Antibody variants against a phage head-tail adaptor

The target was a phage head-tail adaptor, or possibly one domain of it: MPGEITLIEQINDTETEETTIFCEVDSITQSEFEAAGQKDIKPSYKFTVWSFEYNDQTEVEYCGQRLTIYRTYQRPNEERIELYAEKRLGRR

The starting binder was an antibody Fv, with heavy and light chains each numbered sequentially: VH: QVQLVQSGAEVKKPGASVKVSCKAFGYTFTSYAIHWVRQAPGQGLEWVGWINPYKGKSNYAQKFQGRVTMTRDTSISTAYMELSRLRSDDTAVYYCARRQASSEGFSIWGQGTMVTVSS VL: DIQMTQSPSSVSASVGDRVTIACRASESVSFYLNWYQQRPGKAPQLLIYAADRLHSGVPSRFSGSGSGTDFTLTINSLQPEDFATYYCQQEESLPFTFGGGTKLEIK

The predicted pose of the binder on its target:
């Protein structure tokens, strides 16, 4: 489904660069296929964005929620890149 | 006042090259890709390609592959498009453009650079 | 490449008229369809993005509709400043492609 994310780059301890872009959003629920040991369900998303809009940021904001990009995937010659993001437990 | 300001008009002979500049103002240059679009006199719009100013990576429409090079200088917030082996049907206004924040579409355009290729 | 076909290529109309411009894609572009206005000697200006969303500062007399392959720009109650050329543009896939344009002239 169409969505909007804000890519976040930490410049230093007090400054960030923020870029808001359109993307396709897919929600990925881990509850039914989680490996043994999972005790909490955490939000997990796939954001599909134009490769020209992605600057290797590791943080993203979606619907008021801060997420960490833990994996990216782009097939050869693909115009778009997939960003896999989740909320990290215990993060400050 | 986000703004893109382009270099002035150029007159070139067939076989030559042209390099058009596009200087960004009022925003973080490296945060947004720069796209190039051209328009021949009395004709419609044609997308040429993009450059990511953060990475320096570019992508070109197949029609221009091998003849166009897009570069940038982040120290002066400027993108460049160079077109080589010019021919008369390269005569056009060349625009640089940026997409709008938080949505799609090209909302920020340079004023255009007329490139005339004639013998 | 996705080909974009606009119709009509030109239209004559009077101030106050309602005008509809069509844009057809050679394959589905979902909602990824933008509309631009271009006045003579000027760069294009974004009017509509994502098929039906007005860009900031665009008067409400402009509206967009459609999805997939068939799209429409509607201008209600034409004003003198609306006489220009209008382009649709898809951004479903690269290369981004534009329609051939629709010139709106004063009758």
């Amino acid at each position: 489904m169409p969505g909007e994310i804000t890519l976040i780059e930490q410049i230093n301890d007090t400054e960030t660069e923020e870029t808001t872009i359109f993307c396709e959003v897919d929600s990925i629920t881990q509850s039914e296929f989680e490996a043994a040991g999972q005790k909490d369900i955490k939000p997990s998303y796939k954001f599909t964005v134009w490769s020209f809009e992605y600057n290797d940021q590791t943080e993203v904001e979606y619907c008021g929620q801060r997420l960490t990009i833990y994996r990216t995937y782009q097939r050869p010659n693909e115009e778009r890149i997939e960003l896999y993001a989740e909320k990290r437990l215990g993060r400050r | 006042q986000v703004q893109l300001v382009q270099s002035g008009a150029e007159v070139k002979k067939p076989g030559a090259s042209v390099k058009v500049s596009c200087k960004a103002f009022g925003y973080t240059f490296t945060s947004y890709a720069i796209h190039w679009v051209r328009q021949a006199p009395g004709q419609g719009l044609e997308w040429v390609g993009w450059i990511n100013p953060y990475k320096g990576k570019s992508n070109y429409a197949q029609k221009f592959q091998g003849r166009v090079t897009m570069t940038r200088d982040t120290s002066i917030s400027t993108a460049y498009m160079e077109l080589s082996r010019l021919r008369s049907d390269d005569t056009a206004v060349y625009y640089c453009a940026r997409r709008q924040a938080s949505s799609e579409g090209f909302s920020i355009w340079g004023q255009g650079t007329m490139v005339t290729v004639s013998s | 490449d996705i080909q974009m076909t606009q119709s009509p290529s030109s239209v004559s109309a009077s101030v106050g008229d309602r005008v509809t411009i069509a844009c057809r894609a050679s394959e589905s572009v979902s909602f990824y369809l933008n509309w631009y206005q271009q006045r003579p000697g000027k760069a294009p200006q974004l009017l509509i993005y994502a098929a039906d969303r007005l860009h900031s500062g665009v008067p409400s007399r402009f509206s967009g509709s459609g999805s997939g392959t068939d799209f429409t720009l509607t201008i209600n109650s034409l004003q003198p400043e609306d006489f220009a050329t209008y382009y649709c543009q898809q951004e479903e896939s690269l290369p981004f492609t534009f329609g051939g344009g629709t010139k709106l002239e004063i009758k």

The site spanned several strands of the target, a short helix and nearby loops. Target Phe52, on the helix, lay among heavy Ala33, His35, Trp50 and Arg99 and light Phe96. The heavy chain also reached the strand running through target Glu17 to Phe22, while the light chain met target Pro2, Glu24, Trp50, Glu79 and Arg80. All structures and binding outcomes here were predicted from modeled complexes, and none was measured. Each design was built on the best one so far, called the template.

The first design changed heavy tryptophan 50 to serine. In CDR-H2, the tryptophan had rested against target Phe52. In this variant, predicted recognition of the target was far poorer. The binder could not be placed reliably, so its new contacts were unknown. Losing a broad aromatic surface may have left target Phe52 too exposed for this template to tolerate.

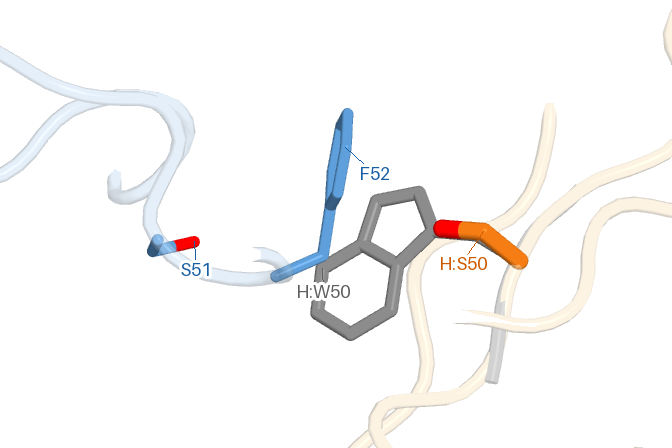
Heavy tryptophan 50 to serine, with the old side chain in gray, the new one in orange, and target Ser51 and Phe52 in blue. Throughout, dashed lines are the polar contacts of just the one model drawn; the text counts only contacts that most of the models share.

Next came heavy arginine 99 to glutamate, in CDR-H3. The arginine had lain against target Phe52 and formed a salt bridge with target Glu53. With this mutation, engagement was predicted to be severely impaired. Again no dependable pose emerged. Reversing the charge would put one acid near another, probably turning attraction into repulsion.

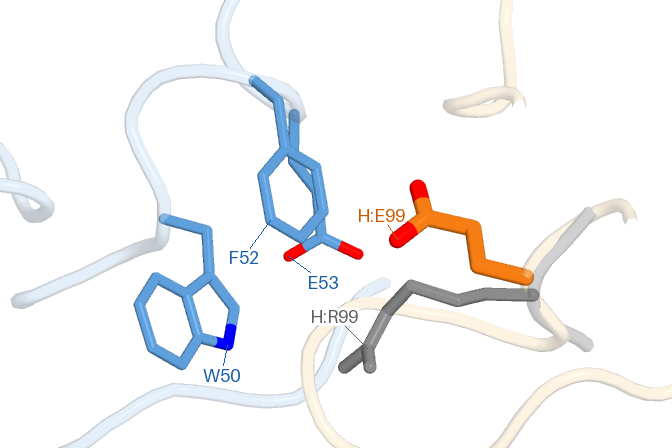
Heavy arginine 99 to glutamate, overlaid on the earlier pose, with target Trp50, Phe52 and Glu53.

Further along CDR-H3, heavy serine 102 was changed to glycine. The serine had touched target Thr20, and their backbones shared a hydrogen bond. The prediction was a large improvement on the template. Glycine kept the hydrogen bond and gave up the packing. Having no side chain, it may have let the loop meet the target strand with less strain. This design became the template.

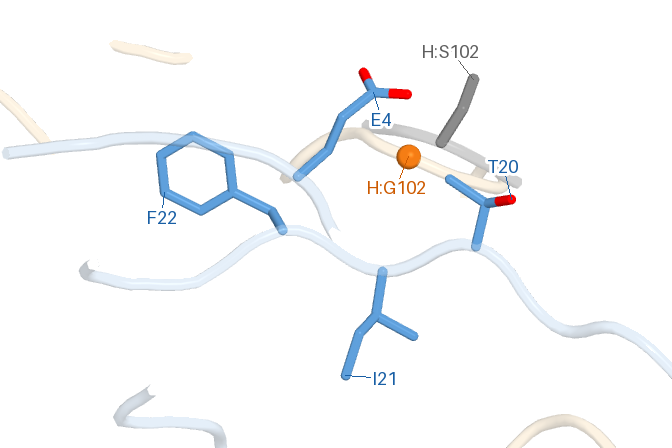
Heavy serine 102 to glycine, with target Glu4, Thr20, Ile21 and Phe22.

The following design paired heavy tyrosine 32 to histidine with light phenylalanine 96 to tryptophan. The tyrosine, in CDR-H1, had contacted target Thr19, and the phenylalanine, in CDR-L3, had met target Trp50 and Phe52. Computed recognition was poorer. The histidine only grazed target Thr19, whereas the tryptophan kept both aromatic partners. Thinner packing at the first position or crowding at the second could have been responsible, but the two could not be separated.

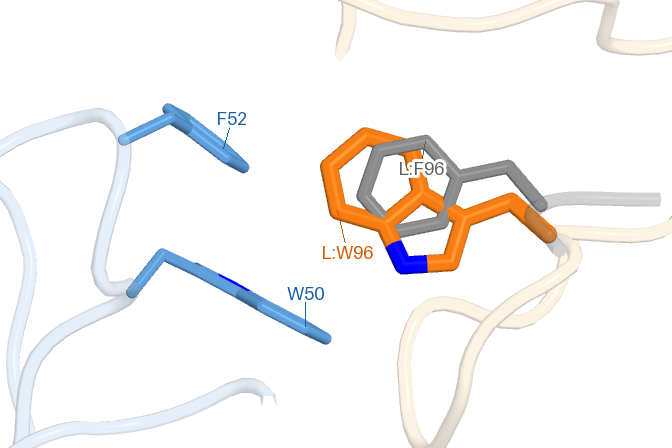
Light phenylalanine 96 to tryptophan, with target Trp50 and Phe52.

Heavy glutamate 104 to glycine was then combined with light valine 29 to isoleucine. The glutamate, in CDR-H3, had leaned on target Phe22, while the valine, in CDR-L1, had no lasting target contact. With both mutations, engagement was expected to be enhanced. The glycine hardly reached target Phe22 and the isoleucine stayed off the interface, but light Arg53 now lay against target Pro2 and hydrogen-bonded to its backbone. Removing a charge beside a nonpolar ring may have helped, although an indirect effect of the isoleucine was also possible. Both mutations were carried forward.

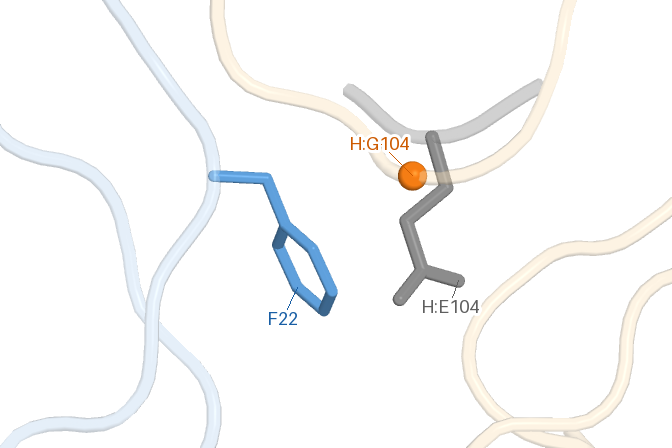
Heavy glutamate 104 to glycine, with target Phe22.

On this template, heavy glycine 102 was changed back to serine. The glycine had been bonded, backbone to backbone, to target Thr20. The modeled result was a step down from the template. Serine lost that hydrogen bond and merely brushed target Glu4, Thr20 and Ile21, and light Tyr32 came away from target Phe22. Even a small side chain seemed to hinder the loop's fit against the strand.

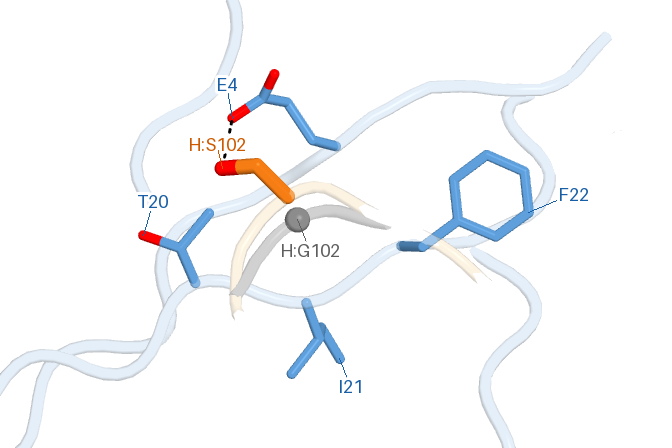
Heavy glycine 102 to serine, with target Glu4, Thr20, Ile21 and Phe22.

Heavy glycine 102 to leucine put a larger, nonpolar group at the same backbone contact with target Thr20. In this variant, predicted recognition was poorer. Leucine packed against target Glu4 and Thr20, but the backbone hydrogen bond disappeared, as did the one from light Arg53 to target Pro2. Glycine had now outperformed both serine and leucine, suggesting that backbone fit mattered more here than side-chain packing.

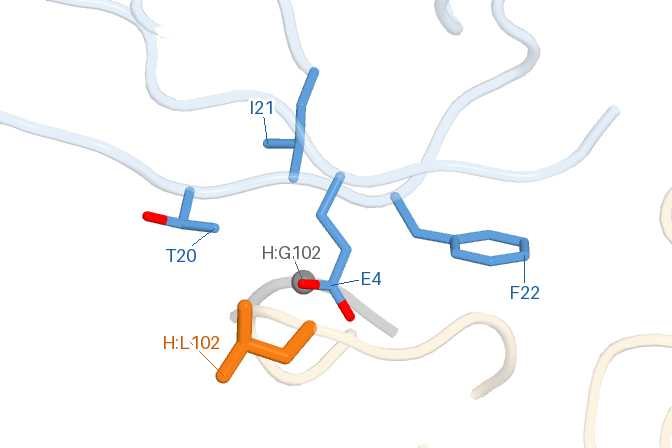
Heavy glycine 102 to leucine, with target Glu4, Thr20, Ile21 and Phe22.

Another design changed light phenylalanine 96 to asparagine, replacing the ring that sat against target Trp50 and Phe52. Engagement was predicted to be greatly impaired. Asparagine found no stable partner, and fresh contacts from light Phe31 and Tyr32 did not compensate. A short polar amide was probably a poor cover for the target's aromatic patch, since burying it costs hydrogen bonds to water.

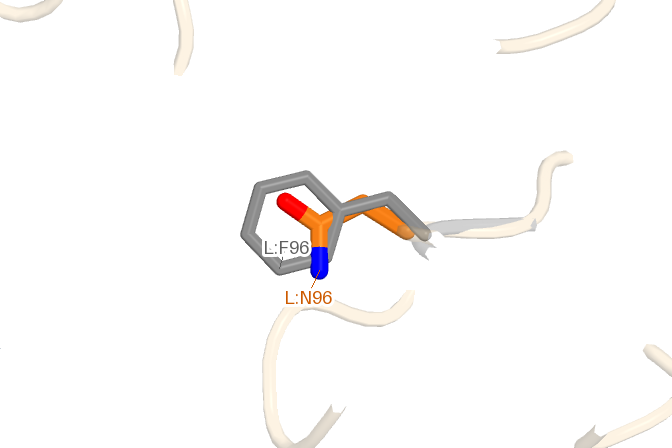
Light phenylalanine 96 to asparagine, with the earlier binder overlaid on the new pose.

Heavy alanine 33 to tyrosine came together with light leucine 94 to isoleucine. The alanine, in CDR-H1, had touched target Phe52, and the leucine, in CDR-L3, had touched target Trp50 and Glu79. The prediction placed this design below the template. The binder shifted, bringing the tyrosine against target Glu79 and leaving the isoleucine just skimming target Asn77, while heavy Thr28 lost its hold on target Glu17. The tyrosine may have been too large for the space beside target Phe52, though the altered branching of isoleucine could also have contributed.

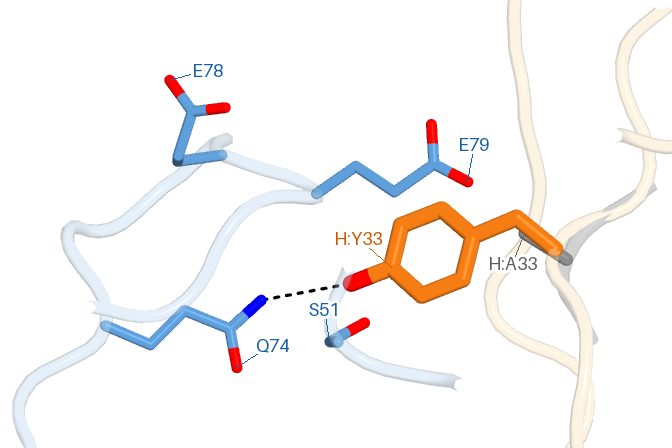
Heavy alanine 33 to tyrosine, with the earlier binder overlaid on the new pose beside target Ser51, Gln74, Glu78 and Glu79.

The next pair was heavy arginine 99 to alanine and light tyrosine 49 to histidine. The arginine had engaged target Phe52 and Glu53, and the tyrosine, a framework residue, had met target Phe22. Modeled recognition was poorer in this variant. Histidine maintained the contact with target Phe22, but alanine supplied neither the packing nor the salt bridge. Loss of the arginine was the likelier cause, in line with the earlier glutamate design, although this pair did not isolate it.

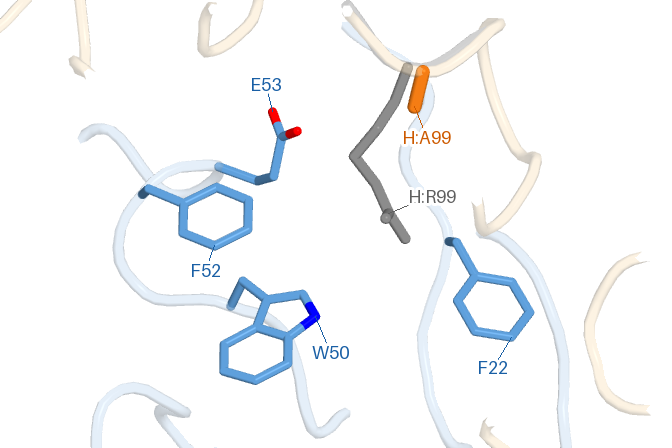
Heavy arginine 99 to alanine, with target Phe22, Trp50, Phe52 and Glu53.

Heavy tryptophan 50 to serine was then tried on the current template, where the ring still rested on target Phe52. This time engagement was expected to be preserved, and the template stayed as it was. Serine scarcely reached target Phe52, and heavy Arg99 also lost its packing there. The contacts did not clearly explain the contrast with the first design. Perhaps the intervening mutations had made the interface less dependent on this ring.

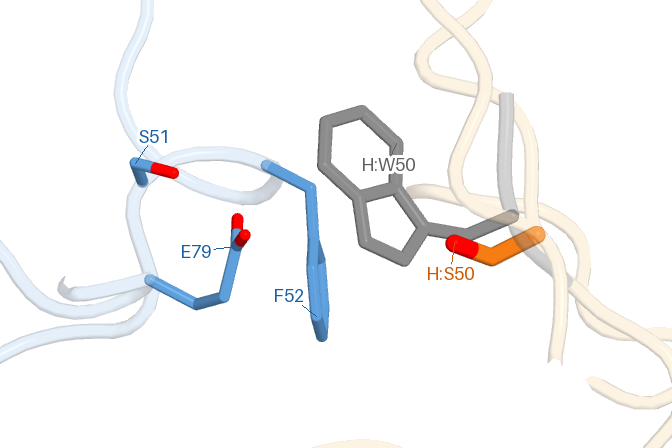
Heavy tryptophan 50 to serine, with target Ser51, Phe52 and Glu79.

Light tyrosine 49 to asparagine removed the framework ring that touched target Phe22. The computed result was essentially no change from the template, which was retained. Asparagine made no persistent contact, and light Ala50 also left target Phe22, while heavy Tyr32 gained a hydrogen bond to the backbone of target Thr20. Light Tyr49 thus appeared dispensable despite sitting in the interface.

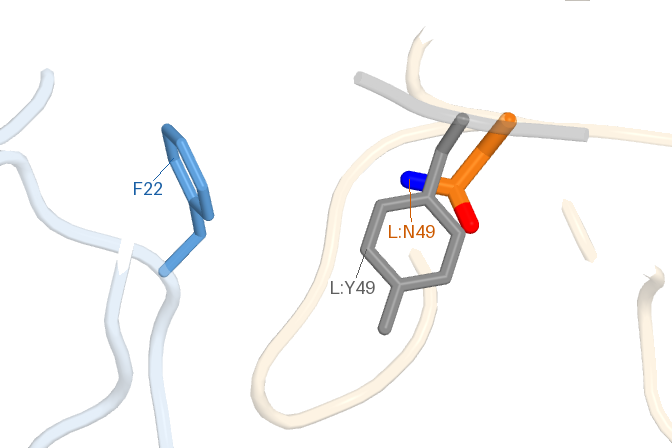
Light tyrosine 49 to asparagine, with target Phe22.

Light phenylalanine 96 to methionine revisited the contact with target Trp50 and Phe52. Predicted recognition was intact, though the mutation was not kept. Methionine packed against target Trp50 alone. Set beside the asparagine design, this suggested that the position needed a nonpolar side chain of moderate size, which did not have to be aromatic.

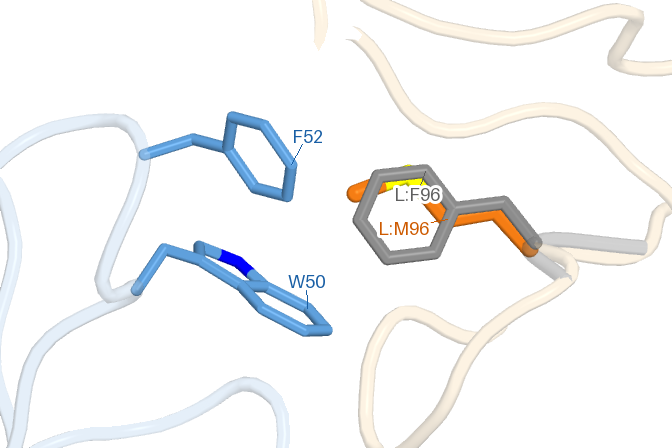
Light phenylalanine 96 to methionine, with target Trp50 and Phe52.

Back in CDR-H3, heavy glutamine 100 was changed to glycine. The glutamine had made no consistent contact with the target. With this mutation, engagement was predicted to be enhanced. Glycine itself only grazed target Thr20, but heavy Tyr32 bonded to that residue's backbone, and light Phe31 reached target Phe22 and Glu24. Heavy Ser31 lost a hydrogen bond to target Glu17. The same gains had appeared in designs that did not improve, so they were an incomplete explanation, and relief of strain within the loop may have mattered. This design became the template.

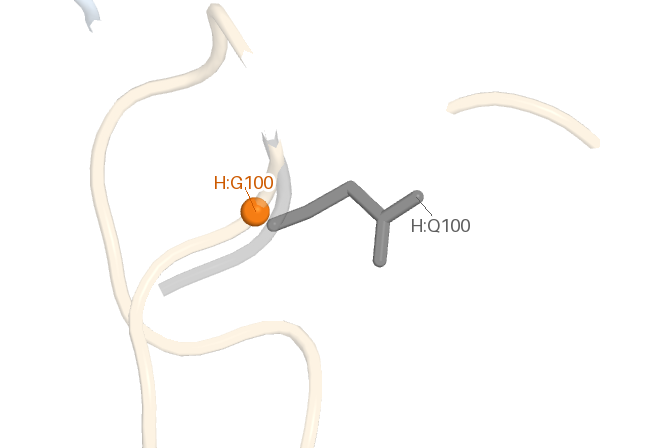
Heavy glutamine 100 to glycine, in close-up.

Heavy alanine 101 to glycine was paired with light serine 93 to threonine. The alanine, in CDR-H3, had lightly brushed target Glu4 and Thr20, and the serine, in CDR-L3, had done the same to target Trp50 and Arg80. The prediction put this design level with the template, and neither mutation was kept. Glycine made the same faint contacts, and threonine skimmed only target Trp50. Both positions seemed peripheral, and another glycine in the loop brought no evident benefit in this pairing.

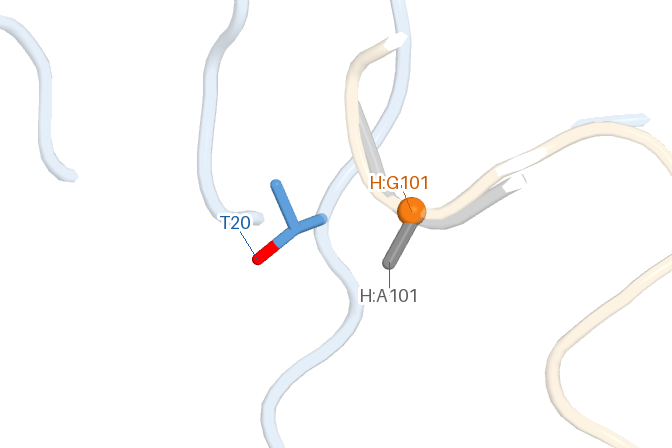
Heavy alanine 101 to glycine, with target Thr20.

Light serine 93 to valine altered the same glancing contact with target Trp50 and Arg80. In this variant, computed recognition was about the same, and the template stood. Valine, like threonine, just reached target Trp50, so the hydroxyl at this position probably contributed little.

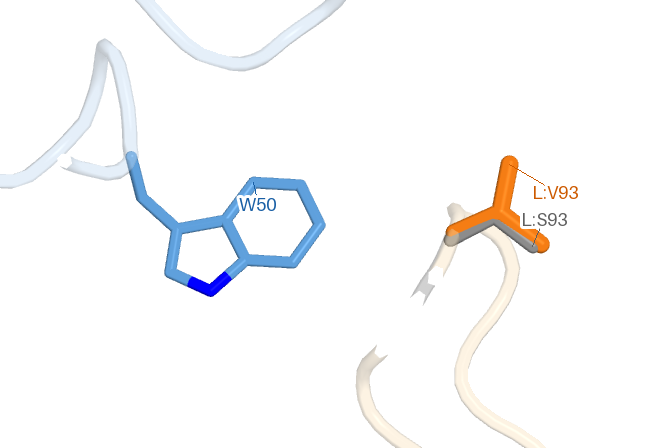
Light serine 93 to valine, with target Trp50.

Heavy threonine 30 to valine was combined with light phenylalanine 31 to isoleucine. The threonine, in CDR-H1, had been in marginal contact with target Asn55, while the phenylalanine, in CDR-L1, had spread across target Met1, Pro2, Phe22 and Glu24. Engagement was expected to be preserved, and the template was unchanged. Valine remained at the edge of target Asn55, and isoleucine kept only target Pro2. The ring's wider footprint apparently added little that was essential.

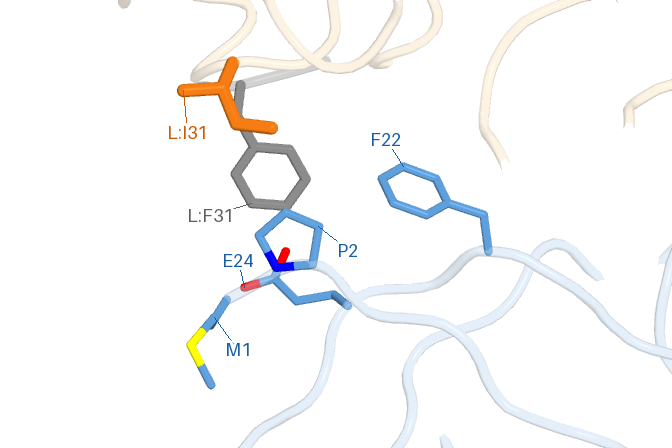
Light phenylalanine 31 to isoleucine, with target Met1, Pro2, Phe22 and Glu24.

The best design overall carried heavy glutamine 100 to glycine, heavy serine 102 to glycine, heavy glutamate 104 to glycine and light valine 29 to isoleucine. It was predicted to bind far better than the start, and its interface was modeled with confidence.

Its sequence was: VH: QVQLVQSGAEVKKPGASVKVSCKAFGYTFTSYAIHWVRQAPGQGLEWVGWINPYKGKSNYAQKFQGRVTMTRDTSISTAYMELSRLRSDDTAVYYCARRGAGSGGFSIWGQGTMVTVSS VL: DIQMTQSPSSVSASVGDRVTIACRASESISFYLNWYQQRPGKAPQLLIYAADRLHSGVPSRFSGSGSGTDFTLTINSLQPEDFATYYCQQEESLPFTFGGGTKLEIK

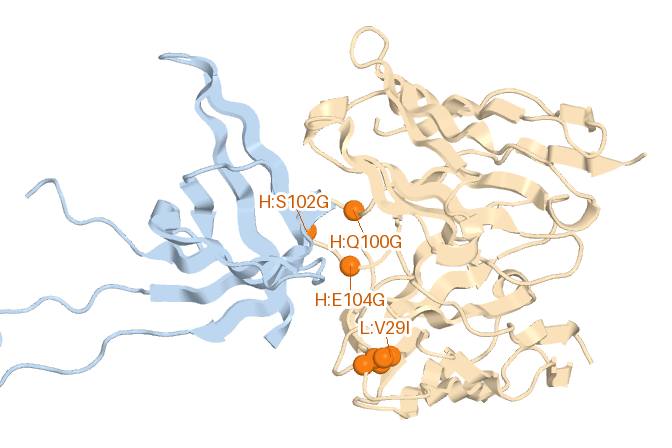
The whole final complex, with the target in pale blue, the binder in pale orange, and side chains that differ from the start as orange spheres.

Taken together, the predictions favored a binder that covered target Trp50 and Phe52 with nonpolar surface and met target Glu53 with a positive charge. That meant phenylalanine or methionine at light 96 and arginine at heavy 99. Tryptophan was the safer choice at heavy 50, although its importance depended on the template. Along the strand at target Thr20, the predictions favored glycine at heavy 100 and 102, the latter bonding backbone to backbone. Glycine at heavy 104 was supported only together with isoleucine at light 29. Polar contacts surrounded this core in the best model, including heavy Lys55 with target Asp56 and light Glu92 with target Arg80, but these positions were never varied. Light 49 and 93 tolerated substitution, as did heavy 30, heavy 101 and light 31 within paired designs.

The predictions disfavored an acid at heavy 99, a short polar residue at light 96, and either side chain tried at heavy 102. Less certainly, because the evidence came from pairs, they also argued against extra bulk at heavy 33 or light 96, beside target Phe52.